# Fitting a nanobody to the helical face of excisionase

This site on excisionase asks a binder to handle two kinds of chemistry at once. Acidic and basic side chains lie close together on the helical surface, beside a stretch of aromatic and aliphatic ones. A binder has to cover the nonpolar stretch while leaving each charge and hydroxyl group either a partner or access to water.

The target sequence: MTDEPKKHRFLTISQTAEELNVNQNQIRALLSSGELRGIQVGGRGLWRIGANDIEDFIAETYRRTAERIAAGELKGDGESGPE

The starting nanobody (VHH): QLQLVESGGGLVQPGGSLRLSCEASGFSSSIYVMGWYRQAPGKQRELVAFITPYGKTEYADSVKGRFTISRDNAKNTVYLQMNSLRPEDTAIYYCAATRLTNSGPKTYWGKGTPVTVSS

Folding the sequences together gives this model.
Amino acid sequence: MTDEPKKHRFLTISQTAEELNVNQNQIRALLSSGELRGIQVGGRGLWRIGANDIEDFIAETYRRTAERIAAGELKGDGESGPE
Amino acid sequence: QLQLVESGGGLVQPGGSLRLSCEASGFSSSIYVMGWYRQAPGKQRELVAFITPYGKTEYADSVKGRFTISRDNAKNTVYLQMNSLRPEDTAIYYCAATRLTNSGPKTYWGKGTPVTVSS
Repeated sequence: MTDEPKKHRFLTISQTAEELNVNQNQIRALLSSGELRGIQVGGRGLWRIGANDIEDFIAETYRRTAERIAAGELKGDGESGPE
Repeated sequence: QLQLVESGGGLVQPGGSLRLSCEASGFSSSIYVMGWYRQAPGKQRELVAFITPYGKTEYADSVKGRFTISRDNAKNTVYLQMNSLRPEDTAIYYCAATRLTNSGPKTYWGKGTPVTVSS
């Protein structure tokens, strides 16, 4: 029995948007571009996004952010560091 | 008020160890990708390690096998255990918290904690 209620093996677009702190249209755009992997189920085009696909997307996005920081491209406006 | 406070830096000889801590306040670090960056004089800030909300960790090639990132959600704290330190590890180490927004990733930074590795 699994007592880990915070993580589903597959999430809806609404659940993924909440998890990633973006709106649902952003999730739809990420799925359309292929940046986020997912599957459509049923005849109504319902999406399901695997937890591993979300984790891979998070890690890849973070790596890209780190590359931009190393290139001198600063992005945050809520920074409290020494900049 | 979102704040990240680093501690644990200092002077250490080559081969030594340090453990850095980063306490988050004003937010739960468990919903962010938490990471450590470092910046040596005259260089750009570079990623050292990160840990996702799901617990996935990644490291820069230069620190793999020597550094370990971890988190304690009950204390809202992220750690960097640094072993087998080398002079090239000398830098100011910054804790960072990153999450997505509708405008892309947003990163919050700590003030930094200096680490000096020298004989």

All structures and outcomes here are computed predictions, and none was measured in an experiment. Residues are numbered sequentially along each chain, not by an antibody scheme.

In the starting design, the binder's V33, Y37, L47, F50 and T98 surround target Y62. CDR2 faces the target's charged E19, E55, D56 and R63, while CDR3 follows the target segment from L20 to Q26. Each new design is made from the best design so far and compared with it.

## CDR2 and the acidic patch

What does Y54->F, which removes a hydroxyl from the binder's CDR2, do? Computed binding stays about level, and the swap is not kept. Binder Y54 hydrogen-bonds to target E19 and rests against target K7, E19, I54, E55 and I58. Phenylalanine loses the hydrogen bond and the contacts with K7 and I58, which suggests that these add little on balance.

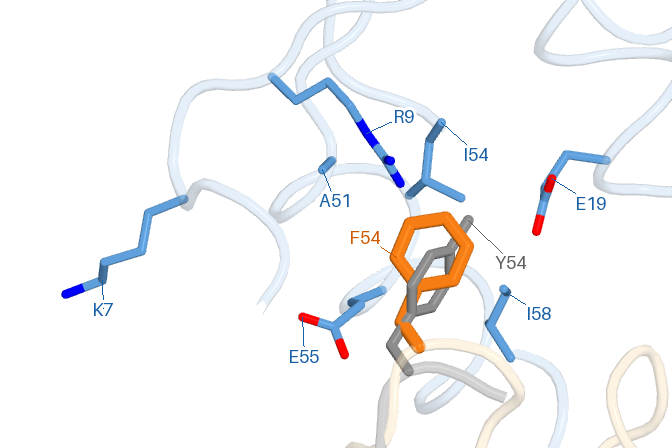
Y54->F, with the old side chain in gray, the new one in orange and target residues, including K7, E19, E55 and I58, in blue. The close-ups each come from a single predicted structure, whose polar contacts are dashed; the description keeps to bonds found in a majority of the models.

How does the aliphatic swap Y54->I fare? It scores about the same as the starting design, so tyrosine stays. Of the tyrosine's partners, isoleucine reaches only target E55. Binder K56 also loses its backbone hydrogen bond to E55, and binder L100 trades target L20 for V22. An aromatic ring seems dispensable at this position.

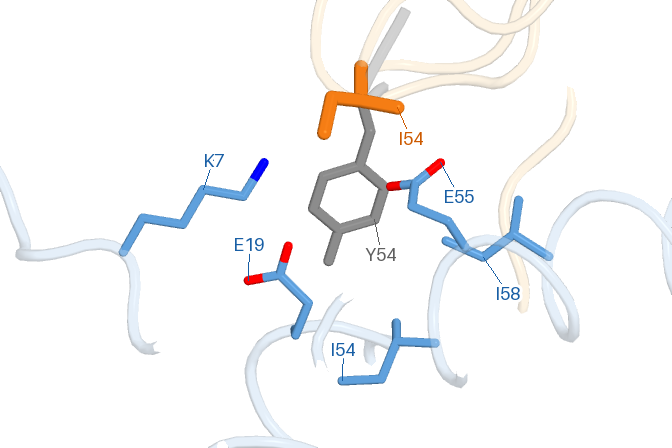
Y54->I beside target K7, E19, I54, E55 and I58.

What if Y54->D puts a negative charge there? The design underperforms in silico and is set aside. Aspartate lacks the hydrogen bond to target E19, and although its backbone bonds to target E55, its carboxylate lies near that residue's own. The pose shifts, with binder K56 leaving E55 and binder Y37 bonding to the backbone of target Y62 instead of its side chain. Repulsion between the acids is a plausible cause.

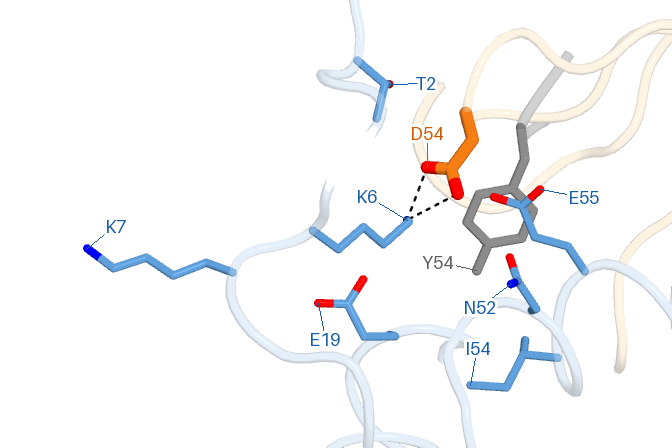
Y54->D among target residues including K7, E19, I54 and E55.

What if Y54->R puts a positive charge there? Computed binding goes up, and this becomes the best design so far. Arginine replaces the hydrogen bond to target E19 with a salt bridge and lies along target A51 and E55. Elsewhere, binder P105 meets target T65, while binder K56 loses its backbone bond to E55. Since neutral replacements change little and an acid does harm, charge complementarity is the likeliest explanation.

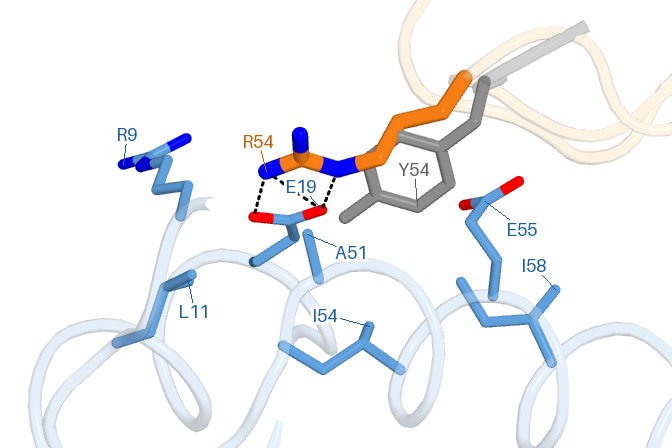
Y54->R with target E19, A51, E55 and their neighbors.

## Across the three binding loops

Do two conservative CDR3 swaps, T98->S and K106->R, make a difference together? The design scores on a par with the best design so far and is not adopted. Serine touches target Y62 as threonine does, and either basic residue at binder position 106 only grazes target D77. A new hydrogen bond from binder R99 to target N21 brings no evident gain.

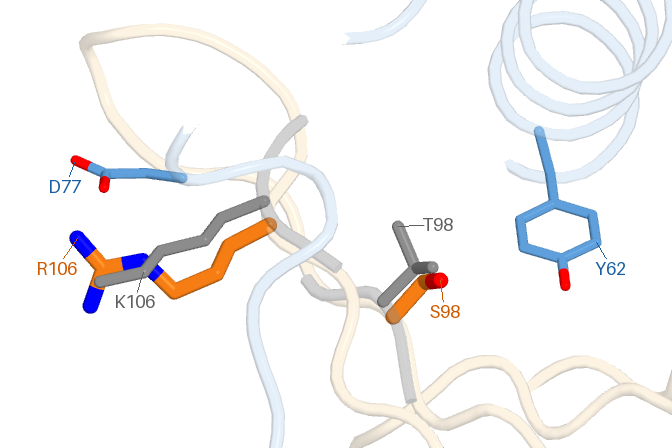
T98->S and K106->R with target Y62 and D77.

What comes of pairing I31->R in CDR1 with K56->R in CDR2? This design outperforms the best design so far in silico, and both swaps are carried forward. Binder position 31 has no stable target contact before or after. Binder R56 keeps the lysine's salt bridge to target D56 and contact with A59, but also approaches the positive target R63, and binder P105 leaves target T65. These contacts do not explain the gain, and neither swap can be credited alone.

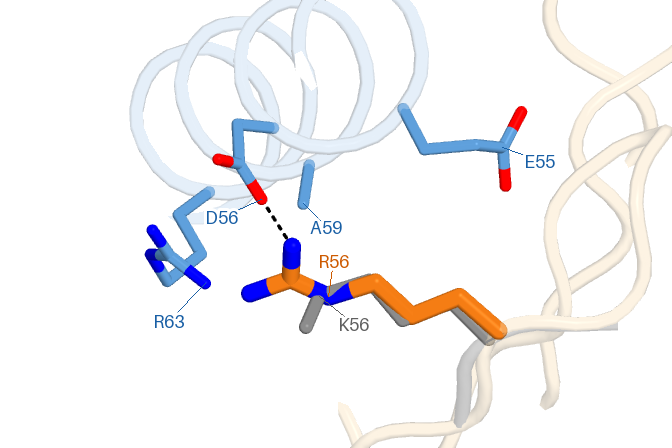
K56->R beside target E55, D56, A59 and R63.

How does T98->S behave by itself on this background? Computed binding is essentially unchanged, so threonine remains. Both side chains sit against target Y62. Binder N102 gains a contact with target N23, and binder R54 loses one with target A51. The threonine methyl appears to matter little in this setting.

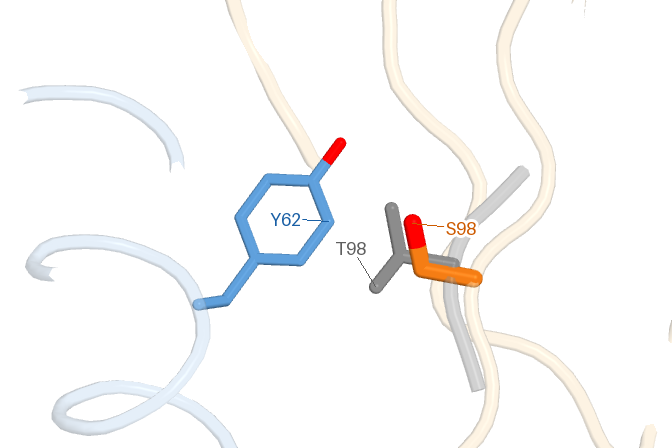
T98->S next to target Y62.

What happens with a swap in each loop: G35->W, G55->Q and N102->Q? The design scores far below the best design so far and is dropped. Beforehand, binder G35 just brushes target Y62, binder G55 skims target K7 and E55, and binder N102 hydrogen-bonds with target N23 and Q26. Afterward, no reliable placement of the binder is predicted, so the new contacts are unknown. Tryptophan could crowd Y62, losing a glycine could strain CDR2, or the longer amide could misalign CDR3, but the effects cannot be separated.

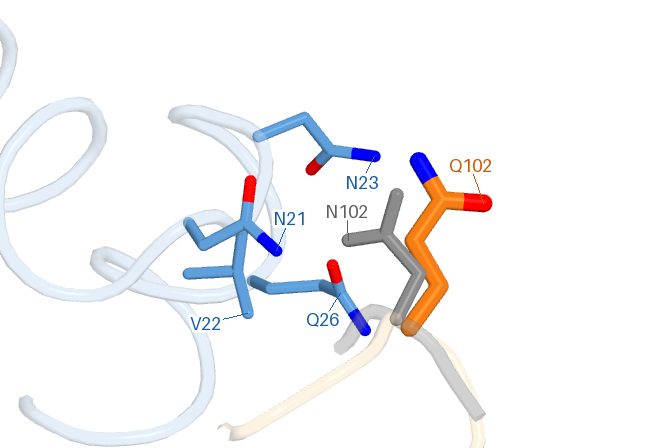
N102->Q with target N21, V22, N23 and Q26.

## Along CDR2

Where does R54->Y combined with E58->D leave the binder? Computed binding goes down, and neither swap is kept. Tyrosine offers target E19 a hydrogen bond in place of the salt bridge, while the shorter acid at binder position 58 still pairs with target R63. Losing the arginine's charge fits the earlier results at position 54, though the shortened acid may also contribute.

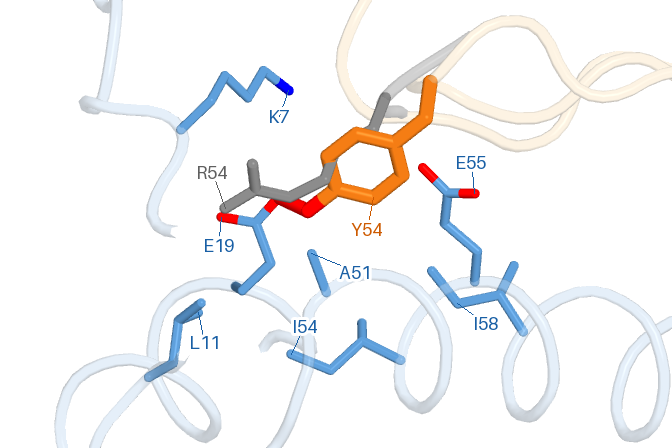
R54->Y among target residues including E19, A51, E55 and I58.

Does T57->Q, between the binder's R56 and E58, matter? The two designs perform alike in silico, and threonine stays. Neither side chain holds a lasting contact with the target. Neighbors in an extended strand tend to point in opposite directions, so a residue between salt-bridging positions need not face the target itself.

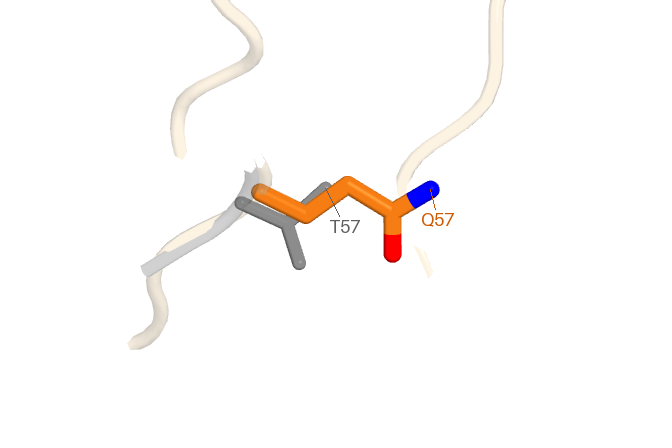
T57->Q, with no target residue near enough to be drawn.

## CDR1 and target Y62

What is the effect of G35->M alone, in CDR1? Computed binding falls sharply, and the design is set aside. Methionine presses against target Y62, which glycine hardly reaches, and binder L100 also gains contact with that residue. However, binder Y37 loses both its hydrogen bond and its packing with Y62, and binder L47 loses contact with it too. The added bulk may cost the target tyrosine's hydroxyl a suitable partner in this setting.

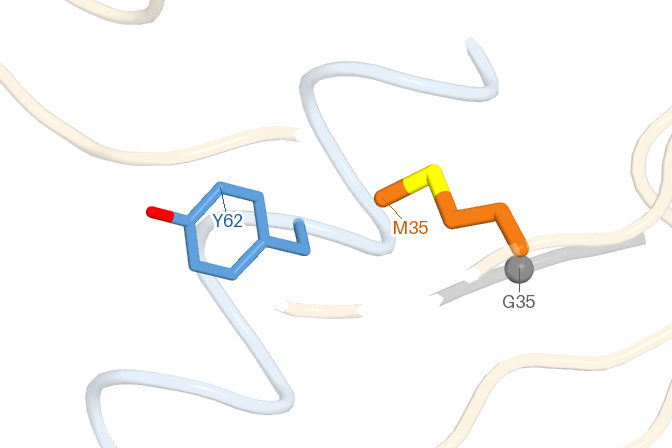
G35->M beside target Y62.

And V33->K, two residues earlier? It underperforms by a wide margin in silico, so valine remains. Binder V33 lies against target Y62, whereas the lysine variant gives no trustworthy pose from which to read contacts. A long, charged side chain is probably costly to bury where a compact nonpolar one sits.

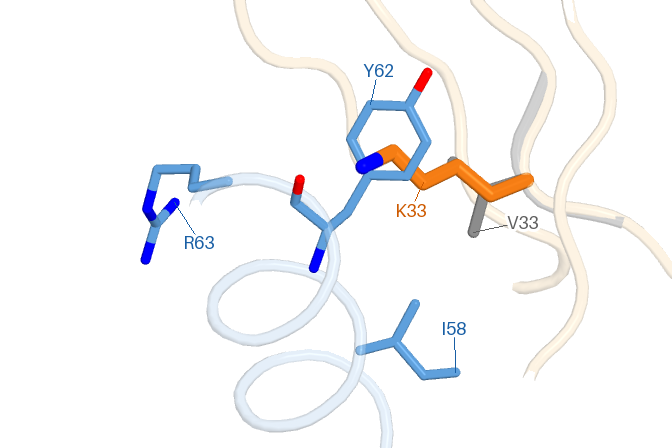
V33->K laid onto the earlier design's pose, with target I58, Y62 and R63.

## The rim of the interface

What does K106->R do on its own in CDR3? Computed binding holds steady, and the swap is not taken up. Like lysine, arginine makes only glancing contact with target D77, and binder R54 slips away from target A51. Opposite charges that meet so loosely are probably screened by water.

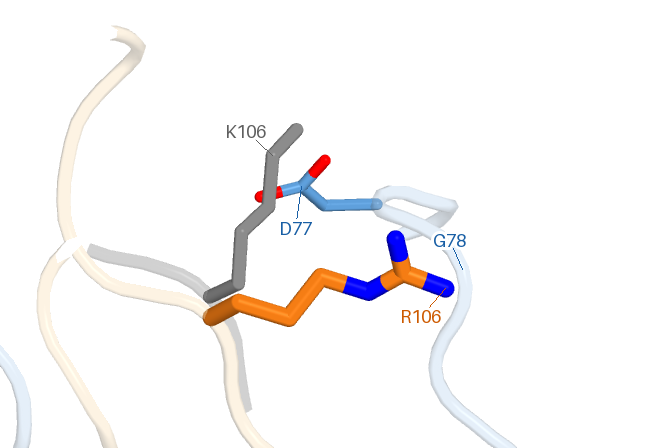
K106->R near target D77 and G78.

How about adding a charge nearby with Y108->R? This design scores level with the best design so far, which stays in place. Binder Y108 only skirts target E79, and arginine finds no consistent partner. Binder R54 again loses target A51. An acid on a nearby target loop does not guarantee a salt bridge.

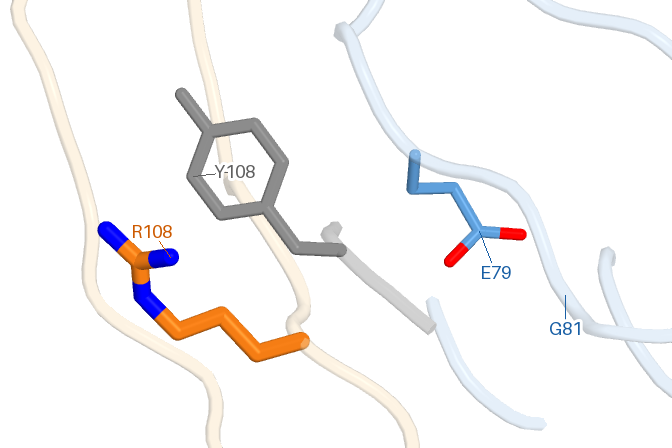
Y108->R near target E79 and G81.

What follows from combining T57->Q in CDR2 with S103->G in CDR3? There is no appreciable change in silico, and neither swap is retained. Neither position engages the target steadily, before or after. Binder Q44 gains a hydrogen bond to the backbone of target A70 and binder R54 loses target A51, with no apparent net effect.

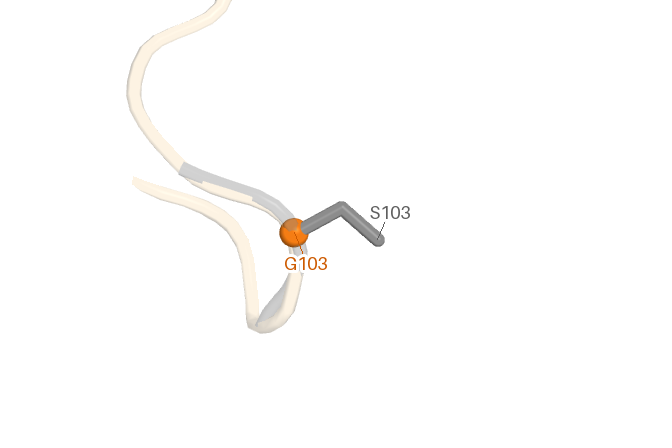
S103->G, with no target residue within drawing distance.

## The acidic patch and the surroundings of target Y62

How does the binder respond to R54->E in CDR2? The design scores below the best design so far, so arginine is retained. Glutamate still touches target E55, but the salt bridge is gone and its negative charge sits near both target E19 and E55. As with aspartate, repulsion from the acidic patch is the natural reading.

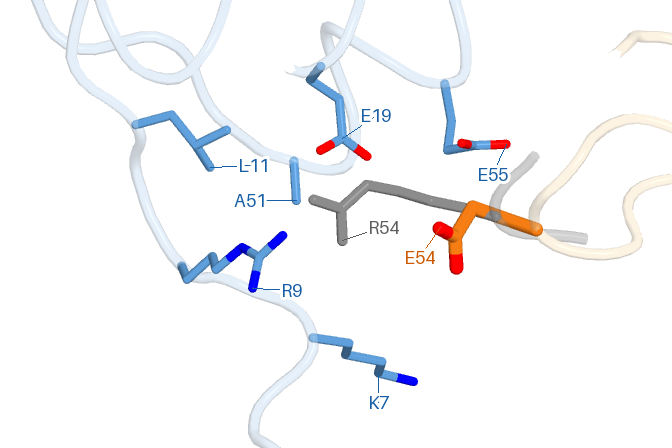
R54->E with target K7, R9, E19, A51 and E55.

What about T98->V in CDR3, which keeps the shape but trades a hydroxyl for a methyl? It underperforms in silico and is discarded. Valine still contacts target Y62, but binder Y37 loses its hydrogen bond to that tyrosine, and binder R54 loses target A51. Serine is tolerated at position 98 and valine is not, which suggests that a hydroxyl here helps maintain a polar environment for Y62.

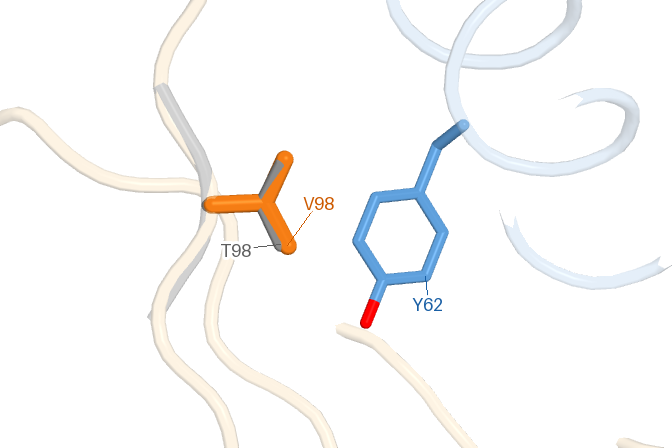
T98->V next to target Y62.

What happens when G35->M, T98->S and K106->R are made together? Computed binding goes up, and all three swaps enter the best design so far. Binder M35 again lies against target Y62, and binder Y37 and L47 again lose their hold on it. This time, binder S98 hydrogen-bonds to Y62. Binder R106 still scarcely reaches target D77, while binder T52 and R56 gain contact with target E55, and binder L100 with target L20.

Methionine alone is strongly unfavorable, and the other two swaps are neutral without it, so the effects do not simply add. A reasonable inference is that the smaller serine leaves room for methionine and replaces the hydrogen bond lost from Y37. No design tests that pair without K106->R, so a contribution from the arginine remains possible.

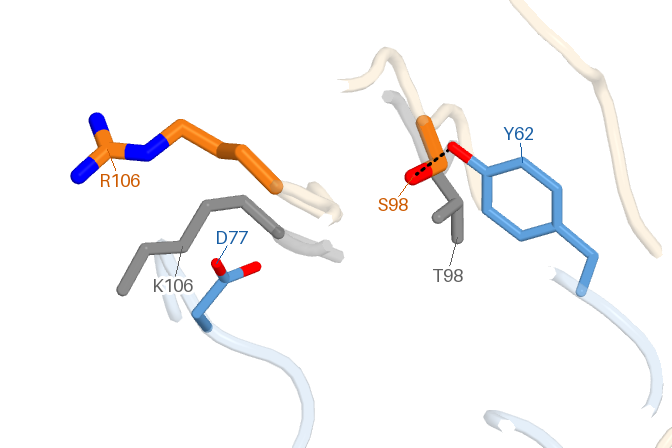
T98->S and K106->R shown with target Y62 and D77.

## The base of CDR3

What do the aliphatic swaps T107->V and Y108->L bring? The design roughly matches the best design so far in silico, and the swaps are not kept. The backbone hydrogen bond from binder T107 to target D77 disappears, and position 108 has no regular partner either way. Binder R45 gains contact with target I69, while binder N102 stops packing against target N23. The bond to D77 appears to be minor or easily offset.

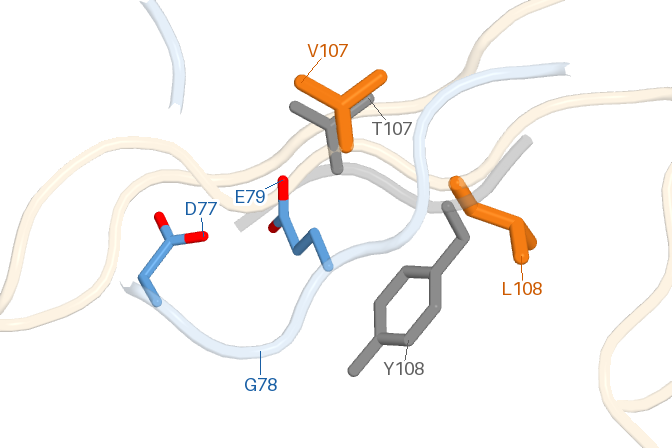
T107->V and Y108->L near target D77, G78 and E79.

## The interface as a whole

The best design overall carries I31->R, G35->M, Y54->R, K56->R, T98->S and K106->R. It scores far above the starting design in silico, and its interface is predicted with confidence.

Its sequence: QLQLVESGGGLVQPGGSLRLSCEASGFSSSRYVMMWYRQAPGKQRELVAFITPRGRTEYADSVKGRFTISRDNAKNTVYLQMNSLRPEDTAIYYCAASRLTNSGPRTYWGKGTPVTVSS

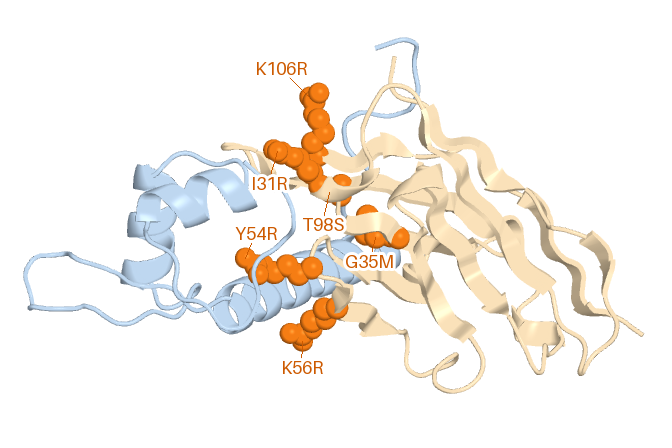
The whole final complex, with the target in pale blue, the binder in pale orange and the side chains that differ from the start as orange spheres.

At the target's charged patch, the predictions favor complementary charges in CDR2. Arginine at binder position 54 pairs with target E19, a basic residue at 56 with target D56, and an acid at 58 with target R63. The evidence is clearest at position 54, where acids are best avoided.

Around target Y62, they favor nonpolar packing together with a hydrogen-bond partner, supplied here by the binder's V33, M35, F50 and S98. Avoid lysine at 33, valine at 98, and methionine at 35 without its accompanying swaps. Positions 35 and 98 are best chosen together.

The modelled interface also rests on binder L100 against target L20 and F57, on the amide-bearing binder N102 beside target N23 and Q26, and on the framework's Y37, L47 and W109 over target A66 and I69, although no single swap tests these. Binder positions 57, 103 and 106 to 108 tolerate the swaps tried, so the predictions favor concentrating on matched charge near target E19 and a close, partly polar fit around target Y62.